User: The target is a JmjC domain-containing protein from Hypocreaceae, possibly just one domain of it.

Target sequence: MDPFLQWDFPYELIKPSKHGSETVALFLDSLNRQDAIGQELAAALQTTIAEASHKHQFFQLYAPLRLLVRALEFNNAQRIKENPPIQLYIAQSLLPDLPSSLQSDVPAPELIRKVGKGDIYSSSIWLGTEPTYTPLHRDPNPNLFCQLCSSKVVRLLPPDKGLELYNSVQTRLRRLGNSRIRSTEMMEGEEREMLHGAVWGNEPTAADIQEVTLRAGDGLFIPKGWWHSIRSERSDGQLNGSVNWWFR

Starting minibinder sequence: INFKNLNIEDPEKIDKFLSNPPLKLKMTKDPKEGEFAFEYVQKVIKKQREESGESDDDDDDDDYQ

Folding the sequences together gives this model.
């Protein structure tokens, strides 16, 4: 971890409408009180938040890995105080963009190097604080998703049933799939909430939803076109990490 | 590193699992333990290509080998 603390990663910050502003303010304060590095991290985060609309709940920034380490330390203190955690997630950081020594620690599994055409289309690391959430989606290539630390829960739908559910949500949002705005910042809140409710809500909305829990050392093969949504099993601000390969 | 299948222990039963193809796996360092998962994943990919109307020959070949 220490050799990589200065390496920049793409972060997603979630500021929930309930308590989110307070939590971010406390996190910024904790960074500012620590040292000059903490003050630089706080300034970068503050700039990102200030450049966005006041209503934004989703923010993106590029920052050193040290930001995640400081978030984990803050979240340990928050948990003791029974306060909400800061939610920071490095989503889909491409493995080829990582430091070479880290790439060597996460080699492509034998399974995916030999099947099909033997072609790894893309690969990514997923690293952040719990809770984590990836909305319902499908991918054009088969996926091998591997849990490295903590636990994730995956819900899946067959291609036809997932499309039906996705289209029902889009109809209620008065959107066409091809005309959809691609930035989650431009579509934040409503689509995310409706997709979450349709897949993870208390009332089942699709009969064919399957659930798989992945703990450290587990993997999940997701075939081409199968819809899935992923969230962390826990929400206490601790580290959650995964890696995936799309292959063909 | 390789992966083994926790739920399919008999190769003759692979076809029964193909109707619901997502597969939970466990990491293993033993490549022999991964052979079953390999066969299963290969069959799923082949089946999906057949269902999309792609030729088996076209799907398996690179145009610029």
């Amino acid at each position: 971890m220490d050799p990589f603390l200065q390496w920049d990663f793409p972060y997603e910050l979630i500021k929930p409408s309930k308590h989110g502003s307070e939590t971010v303010a406390l996190f910024l304060d904790s960074l500012n009180r620590q040292d000059a590095i903490g003050q630089e991290l706080a300034a970068a985060l503050q700039t990102t938040i200030a450049e966005a609309s006041h209503k934004h709940q989703f923010f993106q920034l590029y920052a050193p890995l040290r930001l995640l380490v400081r978030a984990l330390e803050f979240n340990n203190a928050q948990r003791i105080k029974e306060n909400p955690p800061i939610q920071l997630y490095i989503a889909q950081s491409l493995l080829p963009d990582l430091p070479s020594s880290l790439q060597s620690d996460v080699p492509a599994p034998e399974l995916i190097r030999k099947v099909g055409k033997g072609d790894i289309y893309s690969s990514s690391i997923w690293l952040g604080t719990e809770p984590t959430y990836t909305p319902l989606h499908r991918d054009p290539n088969p996926n091998l998703f591997c849990q490295l630390c903590s636990s994730k829960v995956v819900r899946l739908l067959p291609p036809d049933k997932g499309l039906e559910l996705y289209n029902s949500v889009q109809t209620r949002l008065r959107r066409l799939g091809n005309s959809r705005i691609r930035s989650t910042e431009m579509m934040e809140g409503e689509e995310r909430e409706m997709l979450h409710g349709a897949v993870w809500g208390n009332e089942p909305t699709a009969a064919d939803i399957q659930e798989v829990t992945l703990r450290a050392g587990d993997g999940l093969f997701i075939p081409k076109g199968w819809w899935h949504s992923i969230r962390s099993e826990r929400s206490d601000g601790q580290l959650n990490g995964s890696v995936n390969w799309w292959f063909r | 590193i390789n992966f083994k299948n926790l739920n399919i222990e008999d190769p003759e039963k692979i076809d029964k699992f193909l109707s619901n193809p997502p597969l939970k796996l466990k990491m293993t360092k033993d490549p022999k333990e991964g052979e079953f998962a390999f066969e299963y994943v290969q069959k799923v990919i082949k089946k999906q290509r057949e269902e999309s109307g792609e030729s088996d020959d076209d799907d398996d070949d690179d145009d610029y080998q």

Model: All structures and binding effects discussed here are computed, not measured.

User: If we put arginine in place of the binder's Val41, do we lose affinity?

Model: Yes, predicted affinity falls sharply. Val41, on the first helix, nestles against the target's Leu111, Val115, Phe221 and Phe247. The arginine candidate cannot be placed reliably, probably because a long, charged side chain suits this hydrophobic patch poorly.

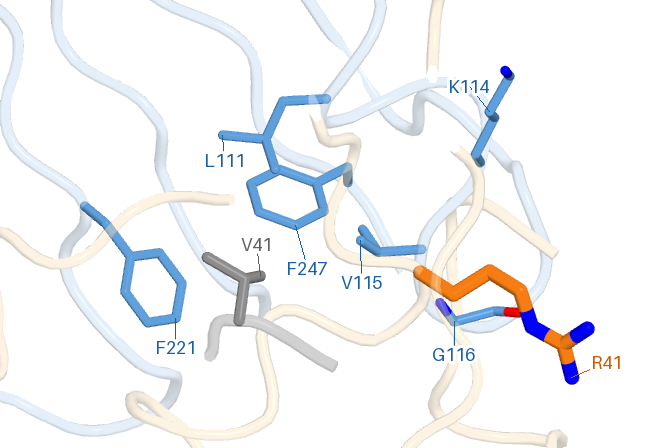
Arginine in place of Val41, overlaid on the earlier pose near the target's Leu111, Val115 and Phe221, with the old side chain gray, the new orange and target residues blue. Throughout, dashed lines are the polar contacts of just the one model drawn; the discussion ignores those that don't recur across predictions.

User: Is it harmful or helpful to combine valine in place of Pro22, proline in place of Met27 and glutamate in place of Phe38?

Model: Helpful, the predictions suggest, and this becomes the working design. Val22 keeps the loop's contacts with the target's Leu156, Pro223 and Trp226, adding Gln210 and Leu220. Glu38 gives up the target's Val115 but forms a salt bridge with its Lys114. Pro27, lacking an amide hydrogen, loses a backbone hydrogen bond to the target's Gly217. No single mutation can be credited.

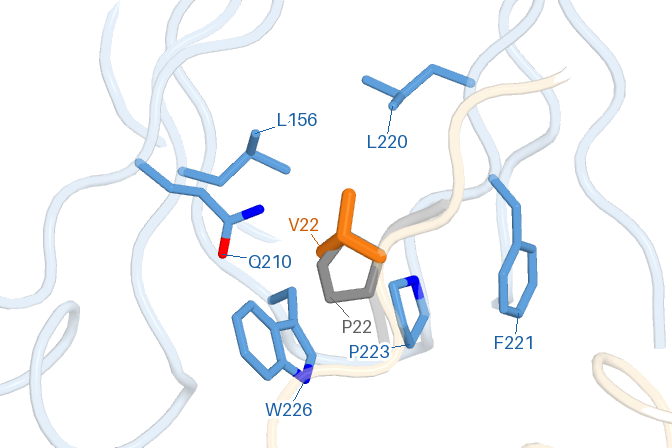
Valine in place of Pro22, with the target's Leu156, Gln210, Leu220, Pro223 and Trp226.

User: Does a variant with tryptophan in place of Phe3, leucine in place of Lys24 and arginine in place of Gln65 enhance binding?

Model: No, it reduces predicted binding, and the pose shifts. Trp3 trades the target's Leu148 and Val243 for Pro109 and Leu144. Leu24 cannot keep lysine's salt bridge to the target's Asp218 or its hydrogen bond to the Thr213 backbone, while Arg65 loses the tail tip's contacts. Any of these could contribute.

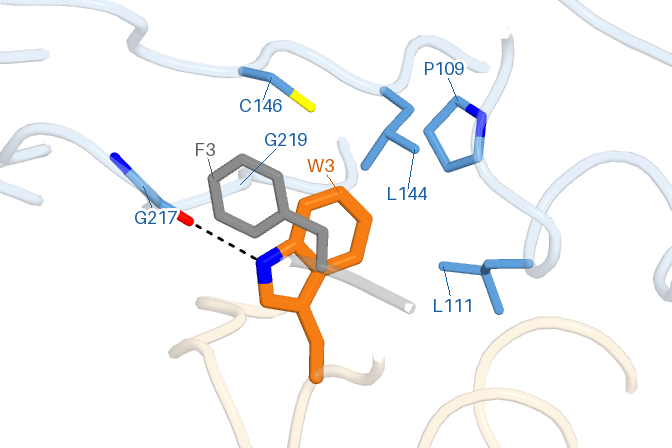
Tryptophan in place of Phe3 near the target's Pro109, Leu144 and Cys146, with the old binder overlaid on the new pose.

User: What happens to binding if we go with aspartate in place of Phe3?

Model: It gets much weaker in the model. Phe3 lies against the target's Cys146, Leu148, Gly217 and Val243, whereas aspartate finds no lasting partner. The binder's neighboring Ile1 and Lys4 lose contacts too, suggesting that the hydrophobic ring anchors the N-terminus.

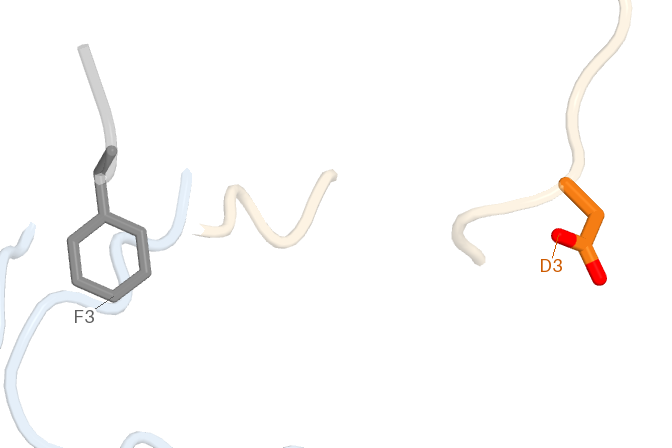
Aspartate in place of Phe3, with the old binder overlaid on the new pose and no target residue close enough to draw.

User: Should glutamine in place of Pro21, with leucine in place of Ala37, go into the affinity-maturation round?

Model: No; the pair seems to undermine predicted binding. Pro21 rests against the target's Pro223 and Trp226, and glutamine keeps only Trp226. On the helix, Leu37 makes fuller contact with the target's Leu111 than alanine does, but the binder's Val41 and Ile45 lose touch with the target's Phe247.

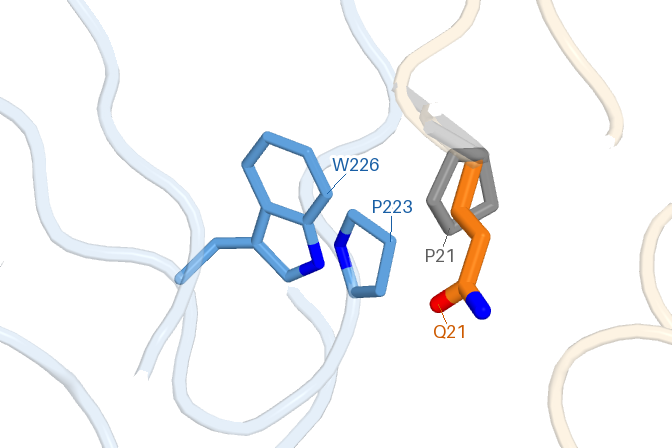
Glutamine in place of Pro21, beside the target's Pro223 and Trp226.

User: With alanine in place of Pro21 and tyrosine in place of Leu25, do we lose affinity?

Model: Yes, computed affinity drops steeply, and no dependable binding arrangement emerges. Leu25 sits on the binder's second strand, against the target's Gly219 and hydrogen-bonded to it through the backbone. Tyrosine may crowd that pairing, while alanine removes proline's ring; the effects cannot be separated.

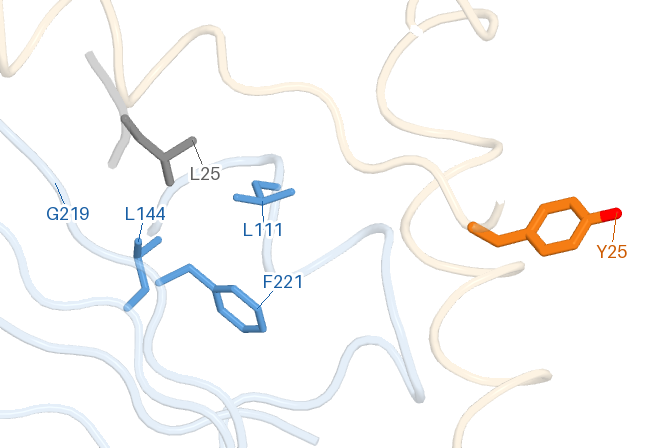
Tyrosine in place of Leu25, overlaid on the earlier pose near the target's Leu111, Leu144, Gly219 and Phe221.

User: Is tryptophan in place of Phe3, together with phenylalanine in place of Lys26, harmful or helpful?

Model: Very harmful, going by the prediction. The binder shifts, and Trp3 only grazes the target. Lys26 lies loosely by the target's Gly217 and Asp218, but Phe26 ends up against Leu156, Gln210 and Trp226, the patch Val22 normally occupies. The new aromatics may favor a different, poorer alignment.

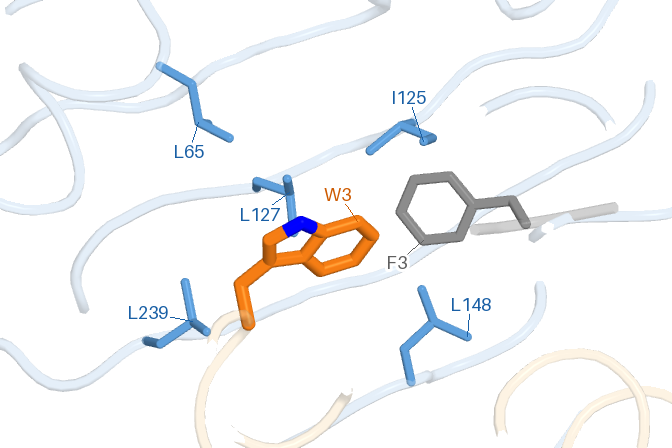
Tryptophan in place of Phe3 near the target's Ile125, Leu127 and Leu148, with the old binder overlaid on the new pose.

User: Does histidine in place of Asn5, plus asparagine in place of Phe17, enhance binding?

Model: Yes, it enhances predicted binding, and both join the working design. His5 leans on the target's Glu110, which asparagine only brushes. Loop position 17 has no stable target contact either way. The histidine is the visible gain, but its effect is not isolated.

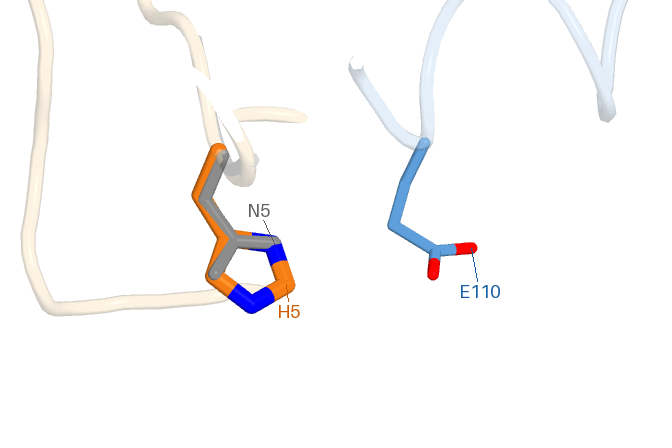
Histidine in place of Asn5, beside the target's Glu110.

User: What happens if we go with glutamine in place of Pro21 on its own?

Model: Modelled binding gets far weaker. Glutamine only skims the target's Pro223 and Trp226, and the binder's Asn20 loses its hydrogen bond to the target's Gln210. Proline probably both shapes this loop and supplies a compact nonpolar surface for the target's rings.

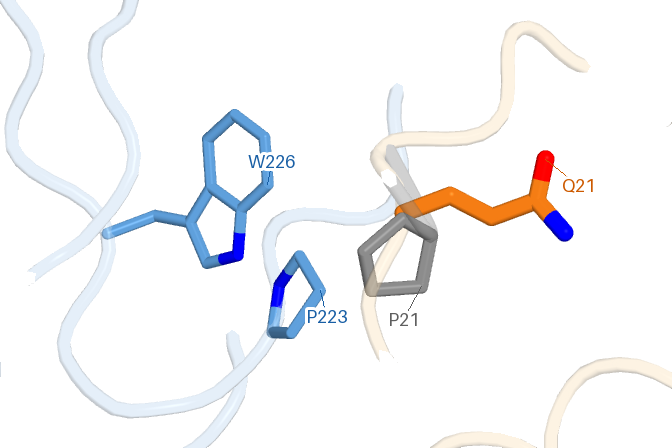
Glutamine in place of Pro21, with the target's Pro223 and Trp226.

User: Should histidine in place of Leu25 and glutamate in place of Arg49 go into the maturation round?

Model: No; they seem to undermine binding badly, with no trustworthy complex predicted. Glutamate might be expected to suit the target's nearby Lys117, but Arg49 makes only glancing contact there. Histidine, like tyrosine earlier, puts a polar ring where leucine meets the target's Gly219. That makes position 25 a suspect, though neither candidate isolates it.

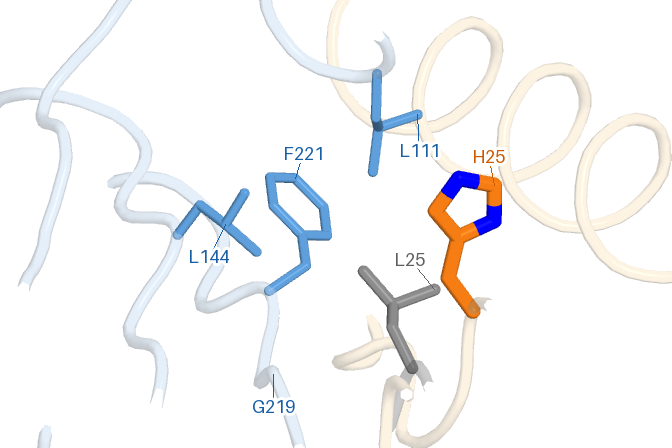
Histidine in place of Leu25, with the target's Leu111, Leu144, Gly219 and Phe221.

User: If we use lysine in place of Ser19 and leucine in place of Ala37, do we lose affinity?

Model: No, we are predicted to gain it, so both enter the working design. Leu37 again reaches the target's Leu111, a good hydrophobic match, while Lys19, like serine, only brushes the target's Trp226. Credit is shared, but leucine's earlier setback now looks attributable to the accompanying glutamine at position 21.

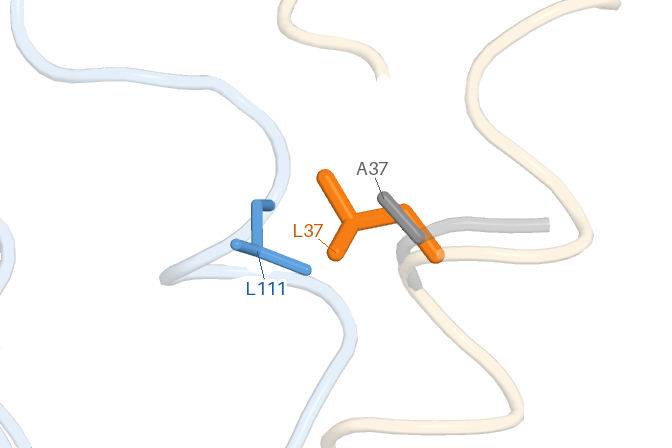
Leucine in place of Ala37, against the target's Leu111.

User: Is histidine in place of Leu23, with phenylalanine in place of Asp63, harmful or helpful?

Model: Strongly harmful, the model suggests. His23 preserves the backbone hydrogen bond with the target's Phe221, though it puts a polar group by that ring. In the tail, Phe63 keeps the target's Pro140 but loses aspartate's contact with Tyr121 and hydrogen bond to Asn141. These changes do not clearly explain so large a drop.

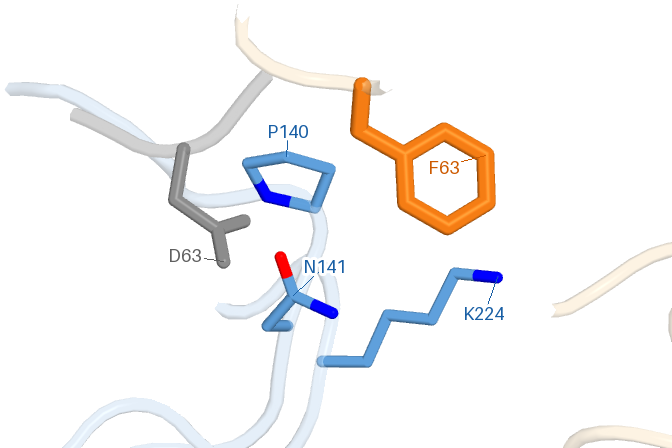
Phenylalanine in place of Asp63 near the target's Pro140 and Asn141, with the old binder overlaid on the new pose.

User: Does the variant with tyrosine in place of Pro27 and glycine in place of Ile45 enhance binding?

Model: No, it greatly reduces predicted binding and leaves the binder's position uncertain. Pro27 sits against the target's Gly217, where tyrosine may be too bulky. Glycine removes the side chain covering the target's Val115 and Gly116 and could also loosen the helix.

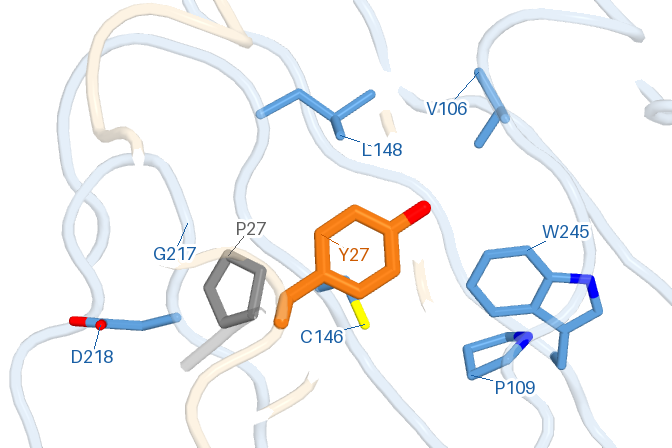
Tyrosine in place of Pro27, with the target's Cys146, Leu148, Gly217 and Asp218.

User: What happens if we go with isoleucine in place of Val44?

Model: Computed binding gets weaker. Both residues touch the target's Phe221, but with isoleucine the binder's Val41, a helical turn away, loses the target's Phe247. The extra carbon may nudge the helix out of a snug fit.

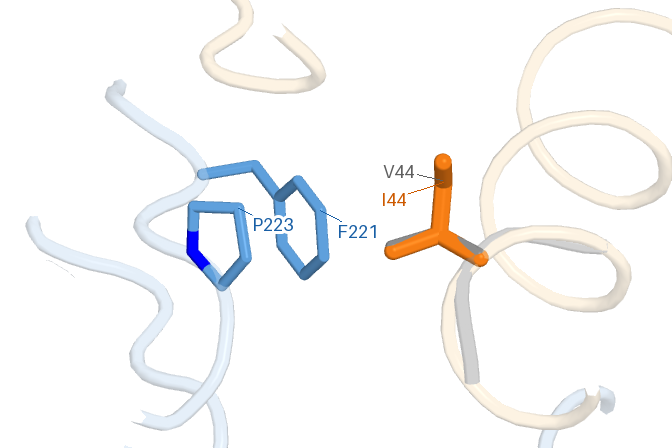
Isoleucine in place of Val44, beside the target's Phe221 and Pro223.

User: Should leucine in place of Phe36 go into the maturation round?

Model: Optional; predicted binding seems unaffected. Neither side chain at this helix position consistently meets the target, and the working design keeps phenylalanine.

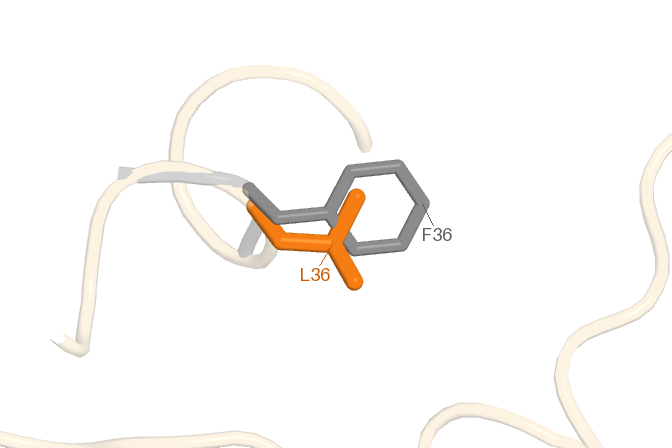
Leucine in place of Phe36, with no target residue close enough to draw.

User: If we put alanine in place of Asn7, do we lose affinity?

Model: No, the model says we gain it, and the working design takes Ala7. Neither residue at this first-strand position holds on to the target, and a few contacts elsewhere disappear, so the contacts do not explain the gain.

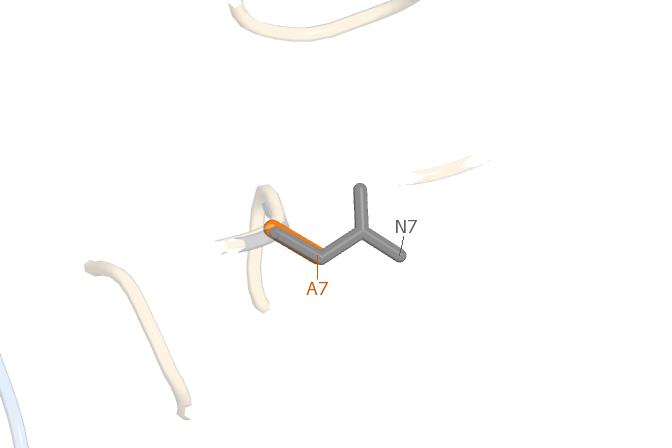
Alanine in place of Asn7, with no target residue near enough to show.

User: Is combining leucine in place of Lys4, phenylalanine in place of Pro27 and phenylalanine in place of Gln42 harmful or helpful?

Model: Very harmful, by prediction, and the pose moves. Leu4 touches the target's Pro107 but forfeits the salt bridge and backbone hydrogen bond with Glu110. Phe42 loses glutamine's hydrogen bond to the target's Gly116 backbone. Phe27 gains the target's Cys146, which apparently cannot compensate.

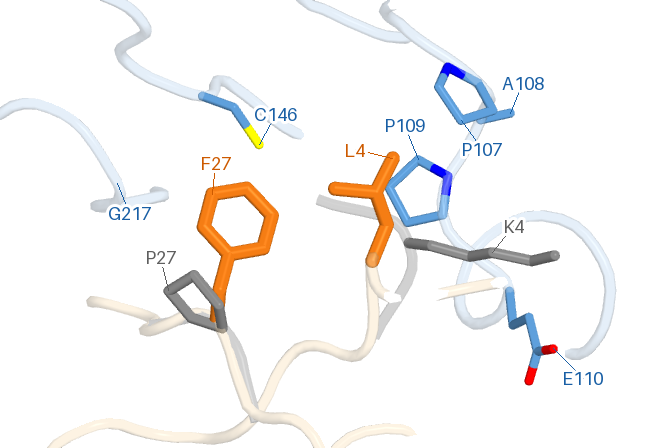
Leucine in place of Lys4 and phenylalanine in place of Pro27, with the target's Pro107, Glu110, Cys146 and Gly217.

User: Does tyrosine in place of Asp61 enhance binding?

Model: No, predicted binding is essentially unaltered. Asp61, in the acidic tail, has no persistent target contact, and tyrosine merely grazes the target's Pro140. The working design keeps aspartate.

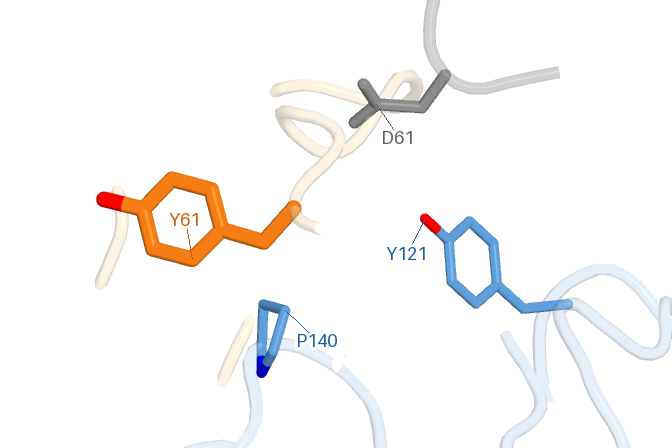
Tyrosine in place of Asp61 near the target's Tyr121 and Pro140, with the old binder overlaid on the new pose.

User: Which design comes out best, and what does this target want?

Model: The best is the working design carrying His5, Ala7, Asn17, Lys19, Val22, Pro27, Leu37 and Glu38. It has a confidently modelled interface and is predicted to bind far better than the start.

Final sequence: INFKHLAIEDPEKIDKNLKNPVLKLKPTKDPKEGEFLEEYVQKVIKKQREESGESDDDDDDDDYQ

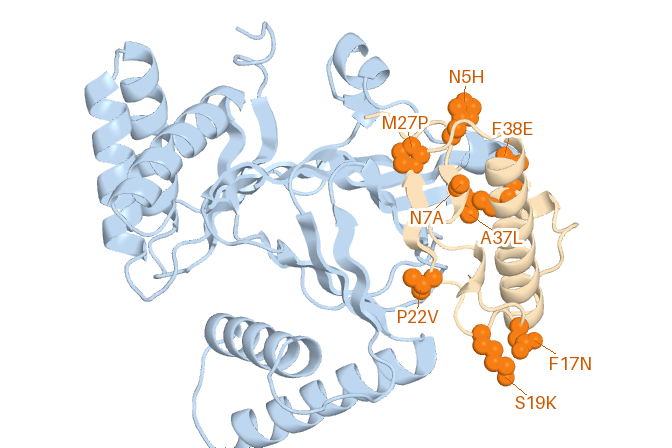
The final complex, with the target pale blue, the binder pale orange and side chains that differ from the start as orange spheres.

The predictions favor a binder strand, Leu23 to Leu25, pairing with the target's Phe221 and Gly219, with Lys24 bridging to the target's Asp218. Just before it, compact Pro21 and Val22 meet the target's Pro223 and Trp226. The binder's helix offers aliphatic Leu37, Val41, Val44 and Ile45 to the target's patch around Leu111, Val115 and Phe221, and Phe3 anchors the N-terminus at the target's Cys146 and Leu148. Polar partners complete the interface: the binder's Lys4 with the target's Glu110, Glu38 with Lys114, and Gln42 with the Gly116 backbone.

The predictions disfavor arginine at binder position 41, aspartate at 3, glutamine at 21 and even slightly more bulk at 44. Tryptophan at 3 and aromatic rings at 23 through 27 also look unpromising, although that evidence comes only from combined mutations.